The site on this target, a haloacid dehalogenase-like hydrolase from Bacilli, sets greasy side chains among lysines and glutamines on helices and loops. A binder has to cover nonpolar surface while accommodating charged and polar groups that would otherwise sit in water. The binder here was a nanobody, numbered sequentially along its chain rather than by an antibody scheme. All structures and effects were computed, not measured, with each outcome resting on a prediction model's score for the interface.

Target sequence: MTYKNIVFELDGTLYDHQLPFKRSVEKCFPTLDIQQIDNIYKRFRYWSDVAFPKYTKKFISIEQLRIFRCQKTIEEFGIDSISRTEALDFQADYE

Starting nanobody: QVQLVESGGGSVQAGGSLRLSCAASGTIFNINALGWFRQAPGKEREGVAALKVIEADTYYADSVKGRFTVSLDNAKNTVYLQMNSLKPEDTALYYCAADVRYSRRPLLRESYDYWGQGTQVTVSA

This is the structural model for those sequences.
């Protein structure tokens, strides 16, 4: 990935990704308040950033990062718990 | 496929300290939480302390808050339980456990998939 492509993806994270992210949240977690989608996405990115250094240092897998960020985010917005399978299904739908 | 080996148990007088270690091996990249449990004779196994691996949040049973500290050395894949101000009622077989299902409640034994064989802690008056 070139520097230009990396910067372009970061610039688009909130706006360019919001429609696919929103659709996946609506599909996978229909009880969440979708009016909060901007906040939900912001927390999803935050938890990704919390886990990322441990992933790059090889203390966790990419799968563990993906499960973690999904679970932490969804818990903040009113779902008590989601399973490992539910988090991975979200990740697969979102991608 | 996670193996857990506890060590560091022993006998100590009340007021003393011990540090337990639990070395994790195998498919350790899937571990969400590492917990310490204990079982005294005639009692059920109860959660003592736990640590979420990624965010490093810690959880303690009320009976040990302020006296016990759980910590993780990521480089050694080893979780520790520092036990200070030990009391006779802390006497128990102490178990290390690993959660790979990403369970919500880290002090519940039902949240854990893999268990060590235990290490004995005996606190005399």
């Amino acid at each position: 990935m070139t520097y230009k492509n990396i910067v372009f993806e970061l610039d688009g994270t909130l706006y360019d990704h919001q429609l696919p992210f929103k659709r996946s949240v609506e599909k996978c977690f229909p009880t969440l308040d979708i009016q909060q989608i901007d906040n939900i996405y912001k927390r999803f990115r935050y938890w990704s950033d919390v886990a990322f250094p441990k992933y790059t240092k090889k203390f966790i897998s990419i799968e563990q990062l993906r499960i973690f960020r999904c679970q932490k985010t969804i818990e903040e917005f009113g779902i008590d718990s989601i399973s490992r399978t539910e988090a991975l299904d979200f990740q697969a739908d979102y991608e | 496929q996670v193996q857990l080996v506890e060590s560091g148990g022993g006998s100590v007088q009340a007021g003393g300290s011990l540090r337990l270690s639990c070395a994790a091996s195998g498919t350790i990249f899937n571990i969400n939480a590492l917990g310490w449990f204990r079982q005294a004779p005639g009692k059920e196994r109860e959660g003592v302390a736990a640590l979420k691996v990624i965010e490093a949040d810690t959880y303690y049973a009320d009976s040990v808050k302020g006296r016990f500290t759980v910590s993780l050395d990521n480089a050694k894949n080893t979780v520790y339980l520092q036990m200070n101000s030990l009391k006779p009622e802390d006497t128990a077989l102490y178990y290390c456990a690993a959660d790979v299902r990403y369970s919500r409640r880290p002090l519940l034994r039902e949240s854990y998939d893999y268990w060590g064989q235990g290490t004995q802690v005996t606190v005399s008056a």

In the starting model, the nanobody's CDR1 lay against target F59, I60 and Q64, its CDR2 against A51, I60, F68 and K72, and its CDR3 against I67, Q71, D80 and S81. Every substitution was in the nanobody, and each mutant was compared with the baseline, the best design up to that point.

## Mutant 1: I54→V + Y102→E

I54 in CDR2 rested on target A51, I60 and F68, while Y102 in CDR3 lay against target I67 and Q71, its backbone hydrogen-bonded to Q71. The mutant was predicted to bind more weakly and was dropped. It could not be placed reliably on the target. Either a smaller side chain at 54 or a charge beside target I67 might have been responsible.

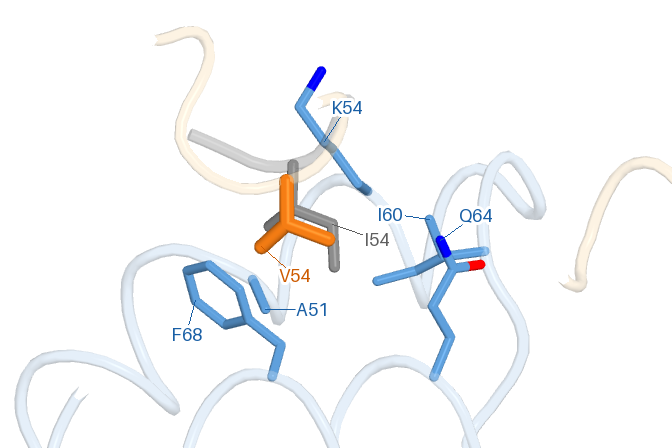
I54→V, laid onto the baseline pose near target A51, I60 and F68, with the old side chain gray, the new one orange and target residues blue. Only one of the repeated predictions is pictured each time, with dashes for its possible hydrogen bonds; the description keeps to bonds found in a majority of the models.

## Mutant 2: A56→D + Y102→F

A56 in CDR2 had no lasting contact with the target, and Y102 touched target I67 and Q71. Predicted affinity rose, and the pair entered the baseline. D56 formed a salt bridge with target K54, while F102 kept the ring packing without the backbone hydrogen bond. The new charge pair was a plausible cause, though this mutant could not separate the two substitutions.

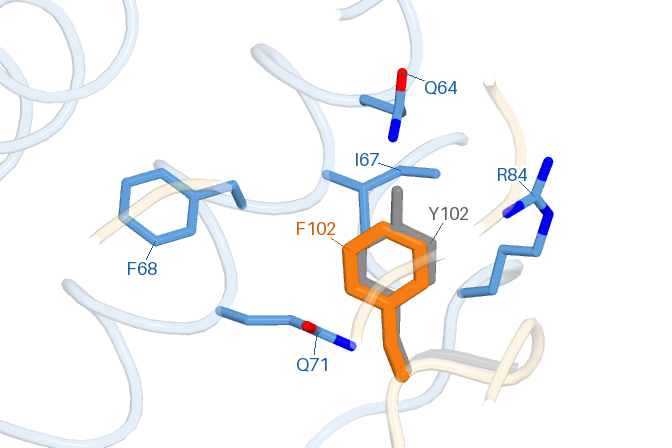
Y102→F beside target I67, Q71 and R84.

## Mutant 3: I28→V + F102→Y

I28 in CDR1 only grazed target Q64, and F102 covered target I67 and Q71. Predicted binding was essentially unchanged, so the baseline stood. V28 made no persistent contact, and Y102 lay against target Q71, K72 and E75. Unless the two effects cancelled, the ring's hydroxyl mattered little, pointing to D56 as the source of the previous gain.

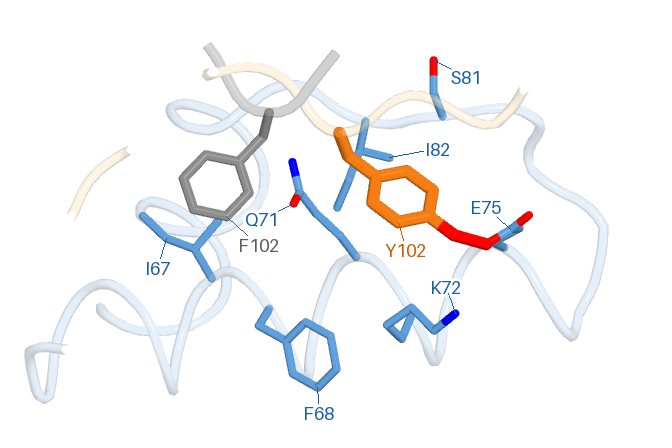
F102→Y among target I67, Q71, K72 and E75.

## Mutant 4: D56→G

D56 had been paired with target K54. Its replacement was predicted to impair binding and was not kept. Glycine, with no side chain to reach the lysine, lost the contact, and new packing of nanobody F102 on target F68 did not compensate. This supported a role for the salt bridge, although added backbone flexibility may also have contributed.

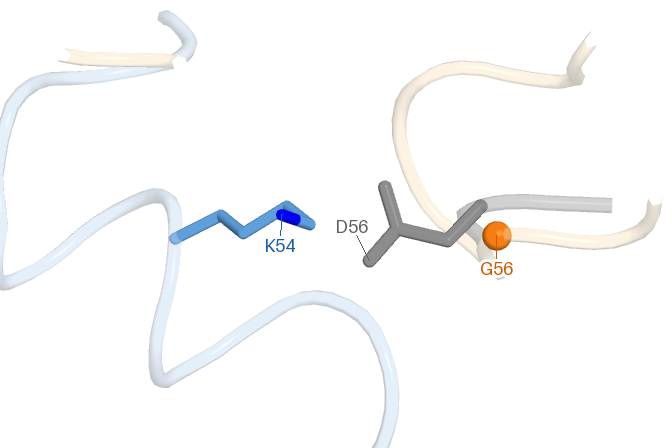
D56→G near target K54.

## Mutant 5: F29→Y + I54→L

F29 in CDR1 lay against target I60, S61 and Q64, with a backbone hydrogen bond to Q64, and I54 sat on target A51, I60 and F68. This was a far poorer predicted binder and was discarded. The model gave no trustworthy arrangement of the complex. Both substitutions were chemically modest, but either an added hydroxyl or relocated branching could have upset close packing.

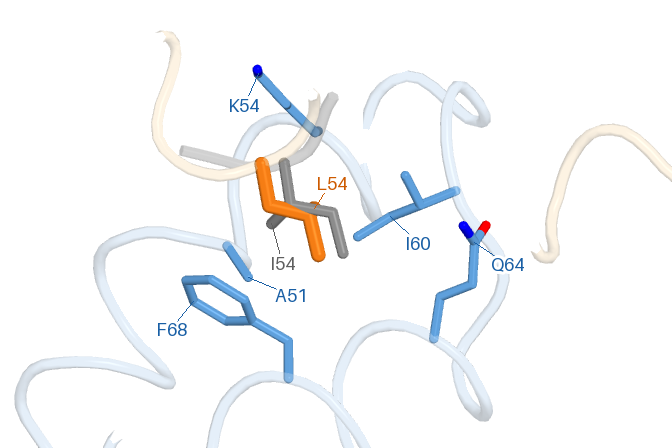
I54→L beside target A51, I60 and F68.

## Mutant 6: I54→S

Here the isoleucine covering target A51, I60 and F68 was changed alone. Predicted affinity fell sharply, and I54 stayed. The nanobody's placement became uncertain. Serine is small and polar, so it probably could not cover this hydrophobic patch.

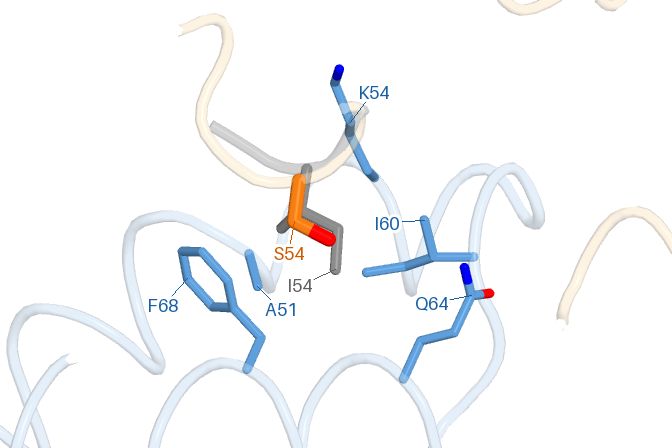
I54→S, laid onto the baseline pose near target A51, I60 and F68.

## Mutant 7: D56→Q

The carboxylate paired with target K54 gave way to a longer, neutral amide. The mutant was inferior by the score and was set aside. Q56 only brushed the lysine, and the backbone of nanobody V53 lost its hydrogen bond to that same residue. A polar group without the charge and short reach of aspartate was apparently not enough.

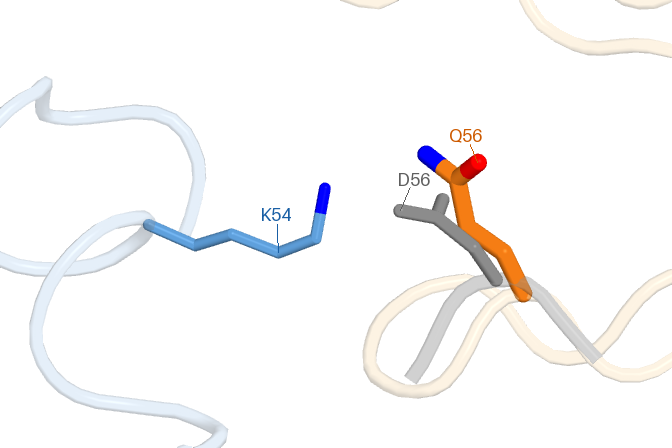
D56→Q near target K54.

## Mutant 8: F102→S

The F102 ring had rested on target I67 and Q71. Removing it left predicted affinity about level, and the baseline kept phenylalanine. S102 no longer touched I67, but it stayed against Q71 and hydrogen-bonded to target Q71 and E75. Polar bonds seemed able to replace ring packing on this part of the helix.

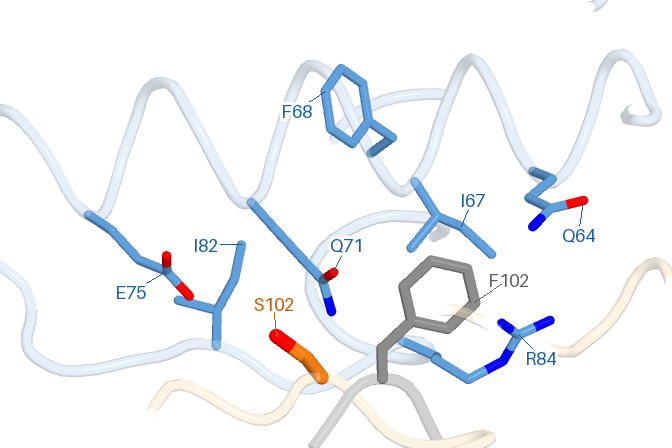
F102→S among target I67, Q71 and E75.

## Mutant 9: I54→M + R104→N

I54 occupied the patch of target A51, I60 and F68, and R104 in CDR3 lay along target E75 and D80. The mutant was predicted to bind much more weakly and was rejected. No dependable pose emerged. Methionine may have been too long for the patch, or the acidic target residues may have needed arginine's charge; the two effects were not separated.

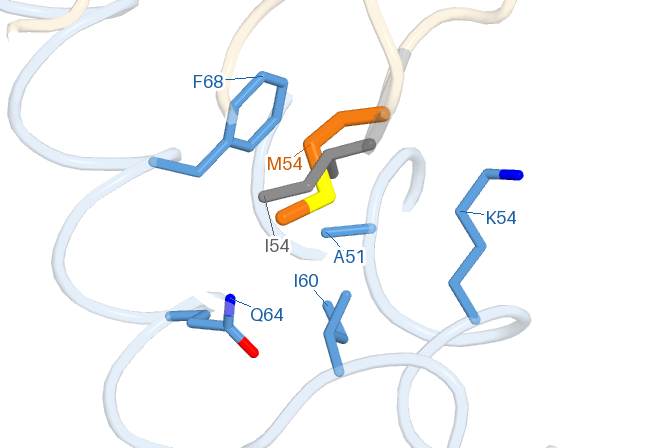
I54→M beside target A51, I60 and F68.

## Mutant 10: I54→V

This substitution trimmed one carbon from the side chain on target A51, I60 and F68. It was predicted to improve binding and joined the baseline. V54 kept the same partners, and nanobody F102 gained packing on target R84. Valine branches at the beta carbon, as isoleucine does, and its smaller size may have let the nanobody settle better. In hindsight, E102 was the likelier problem in mutant 1, although that mutant also lacked D56.

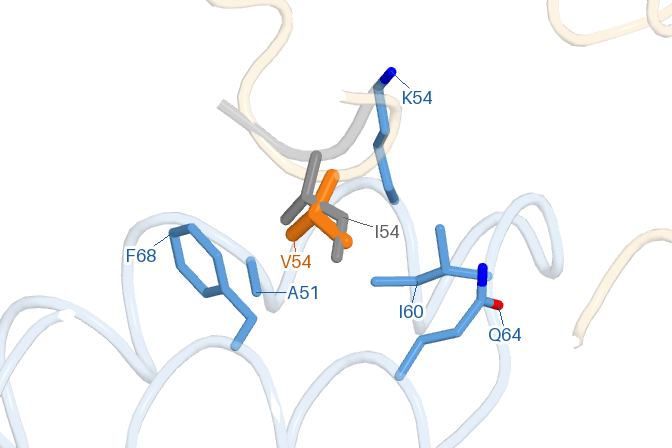
I54→V beside target A51, I60 and F68.

## Mutant 11: V54→L

V54 now sat against target A51, I60 and F68. With leucine there, predicted affinity fell steeply, so valine remained. The model could no longer settle on a binding mode. Leucine is hydrophobic too, but branches one carbon farther out, which suggested that the patch selected for shape. Leucine alone could therefore have accounted for mutant 5.

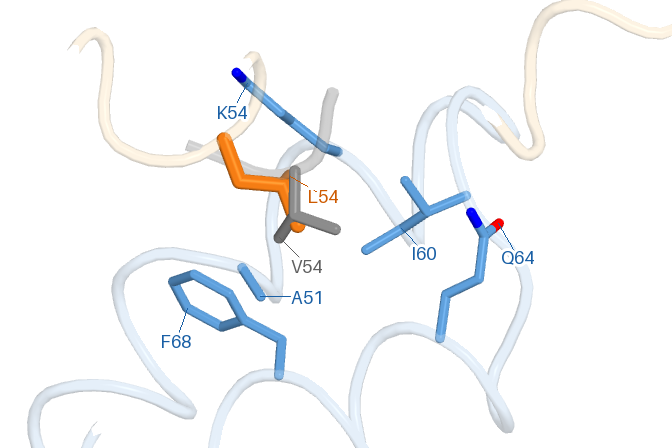
V54→L beside target A51, I60 and F68.

## Mutant 12: D56→H

An imidazole ring replaced the acid that bridged to target K54. The result was far inferior by the score and went no further. Its pose was too uncertain for contacts to be read. Histidine offers the lysine no negative charge, and its bulk may explain why it fared worse than glutamine had in an earlier baseline.

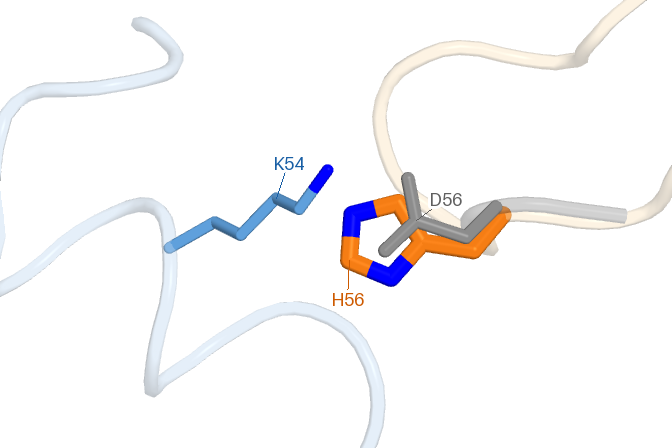
D56→H, laid onto the baseline pose near target K54.

## Mutant 13: V54→Y + D57→Y

V54 touched target A51, I60 and F68, while D57, also in CDR2, formed a salt bridge with target K72. The pair was predicted to impair binding severely and was not carried forward.

The nanobody shifted on the target. Y54 kept I60 and F68 and made a backbone hydrogen bond to target K54, but left A51, and Y57 merely skimmed target Y46. Nanobody I31 and V53 lost their backbone hydrogen bonds, and nanobody K52 came close to the like charge of target K72. New contacts from nanobody N32 and E55 did not make up for this. Crowding at 54, the lost salt bridge or both could have been to blame.

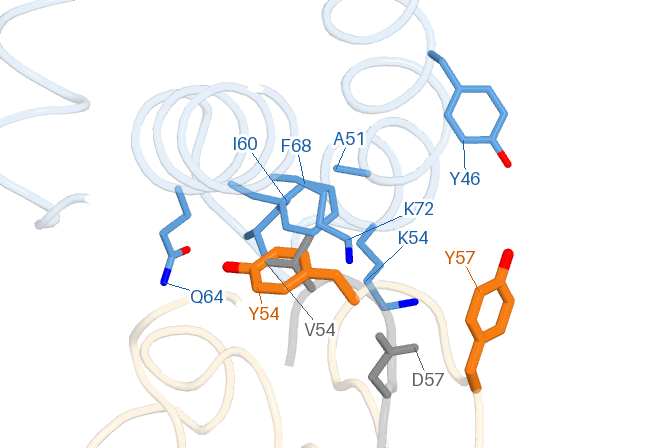
V54→Y + D57→Y with target Y46, I60, F68 and K72.

## Mutant 14: V100→A

V100 in CDR3 made only glancing contact with target R84. The mutant was a comparable predicted binder, and the baseline was unchanged. A100 touched R84 just as lightly, and the backbone of nanobody F29 gained a hydrogen bond to target S61. Position 100 appeared too peripheral for this trimming to matter.

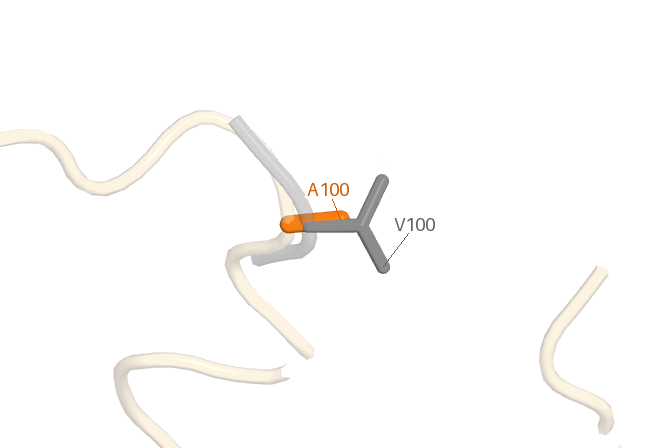
V100→A, with no target residue close enough to be drawn.

## Mutant 15: D56→G

The aspartate paired with target K54 was removed again, now with valine at nanobody position 54. Predicted affinity fell a long way, and D56 was retained. G56 scarcely reached the lysine, and framework residue N74 lost its hydrogen bond to it, although the backbone of nanobody V54 gained one. The aspartate may have helped hold the lysine in place for other partners.

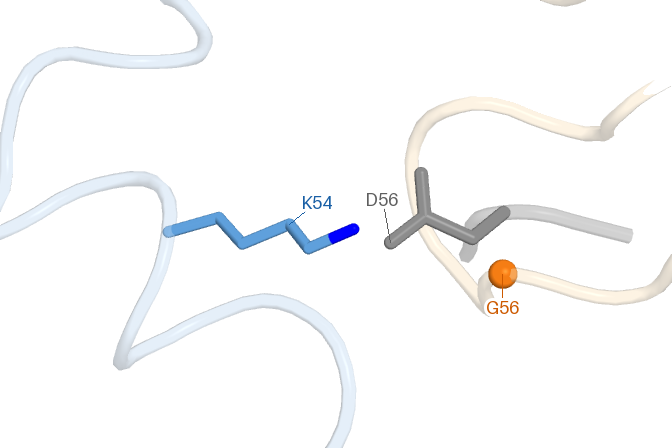
D56→G near target K54.

## Mutant 16: N30→T

N30 in CDR1 lay at the fringe of the interface, just touching target E63 and R84. The mutant was predicted to bind more tightly and became the baseline. T30 lightly touched target Q64, and the backbone of nanobody F29 hydrogen-bonded to target S61. That bond had also appeared in mutant 14 without benefit, so the contacts did not explain the gain.

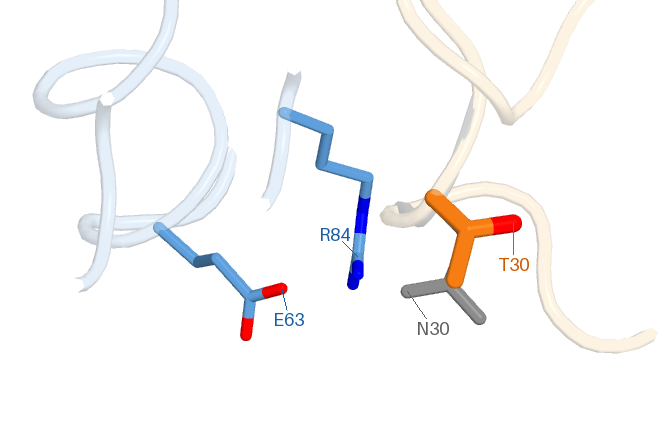
N30→T near target E63 and R84.

## The resulting design

The best design carried N30→T + I54→V + A56→D + Y102→F. It was a far better predicted binder than the starting nanobody, and its interface was modelled with confidence.

Final nanobody: QVQLVESGGGSVQAGGSLRLSCAASGTIFTINALGWFRQAPGKEREGVAALKVVEDDTYYADSVKGRFTVSLDNAKNTVYLQMNSLKPEDTALYYCAADVRFSRRPLLRESYDYWGQGTQVTVSA

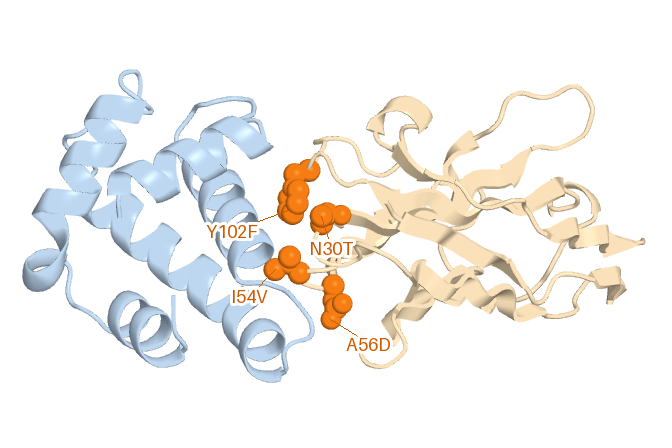
The whole final complex, with the target pale blue, the nanobody pale orange and side chains that differ from the start as orange spheres.

## What this target wants

The predictions favored a compact, beta-branched hydrophobic residue at nanobody position 54, with valine ahead of isoleucine, against target A51, I60 and F68. They also favored aspartate at 56 facing target K54, a lysine further held by the nanobody's V53 backbone and N74. Threonine was preferred to asparagine at 30, for unclear reasons.

Nanobody F29 on the target's F59–S61 loop, I31 at target Q64, E55 on target F68 and R104 at target D80 also carried the final interface, but none was varied alone. Position 102, beside target Q71, was more permissive, accepting phenylalanine, serine and apparently tyrosine.

The predictions argued against serine or leucine at 54 and against glycine, glutamine or histidine at 56. Methionine or tyrosine at 54 and glutamate at 102 were also suspect, though each was seen only alongside another substitution.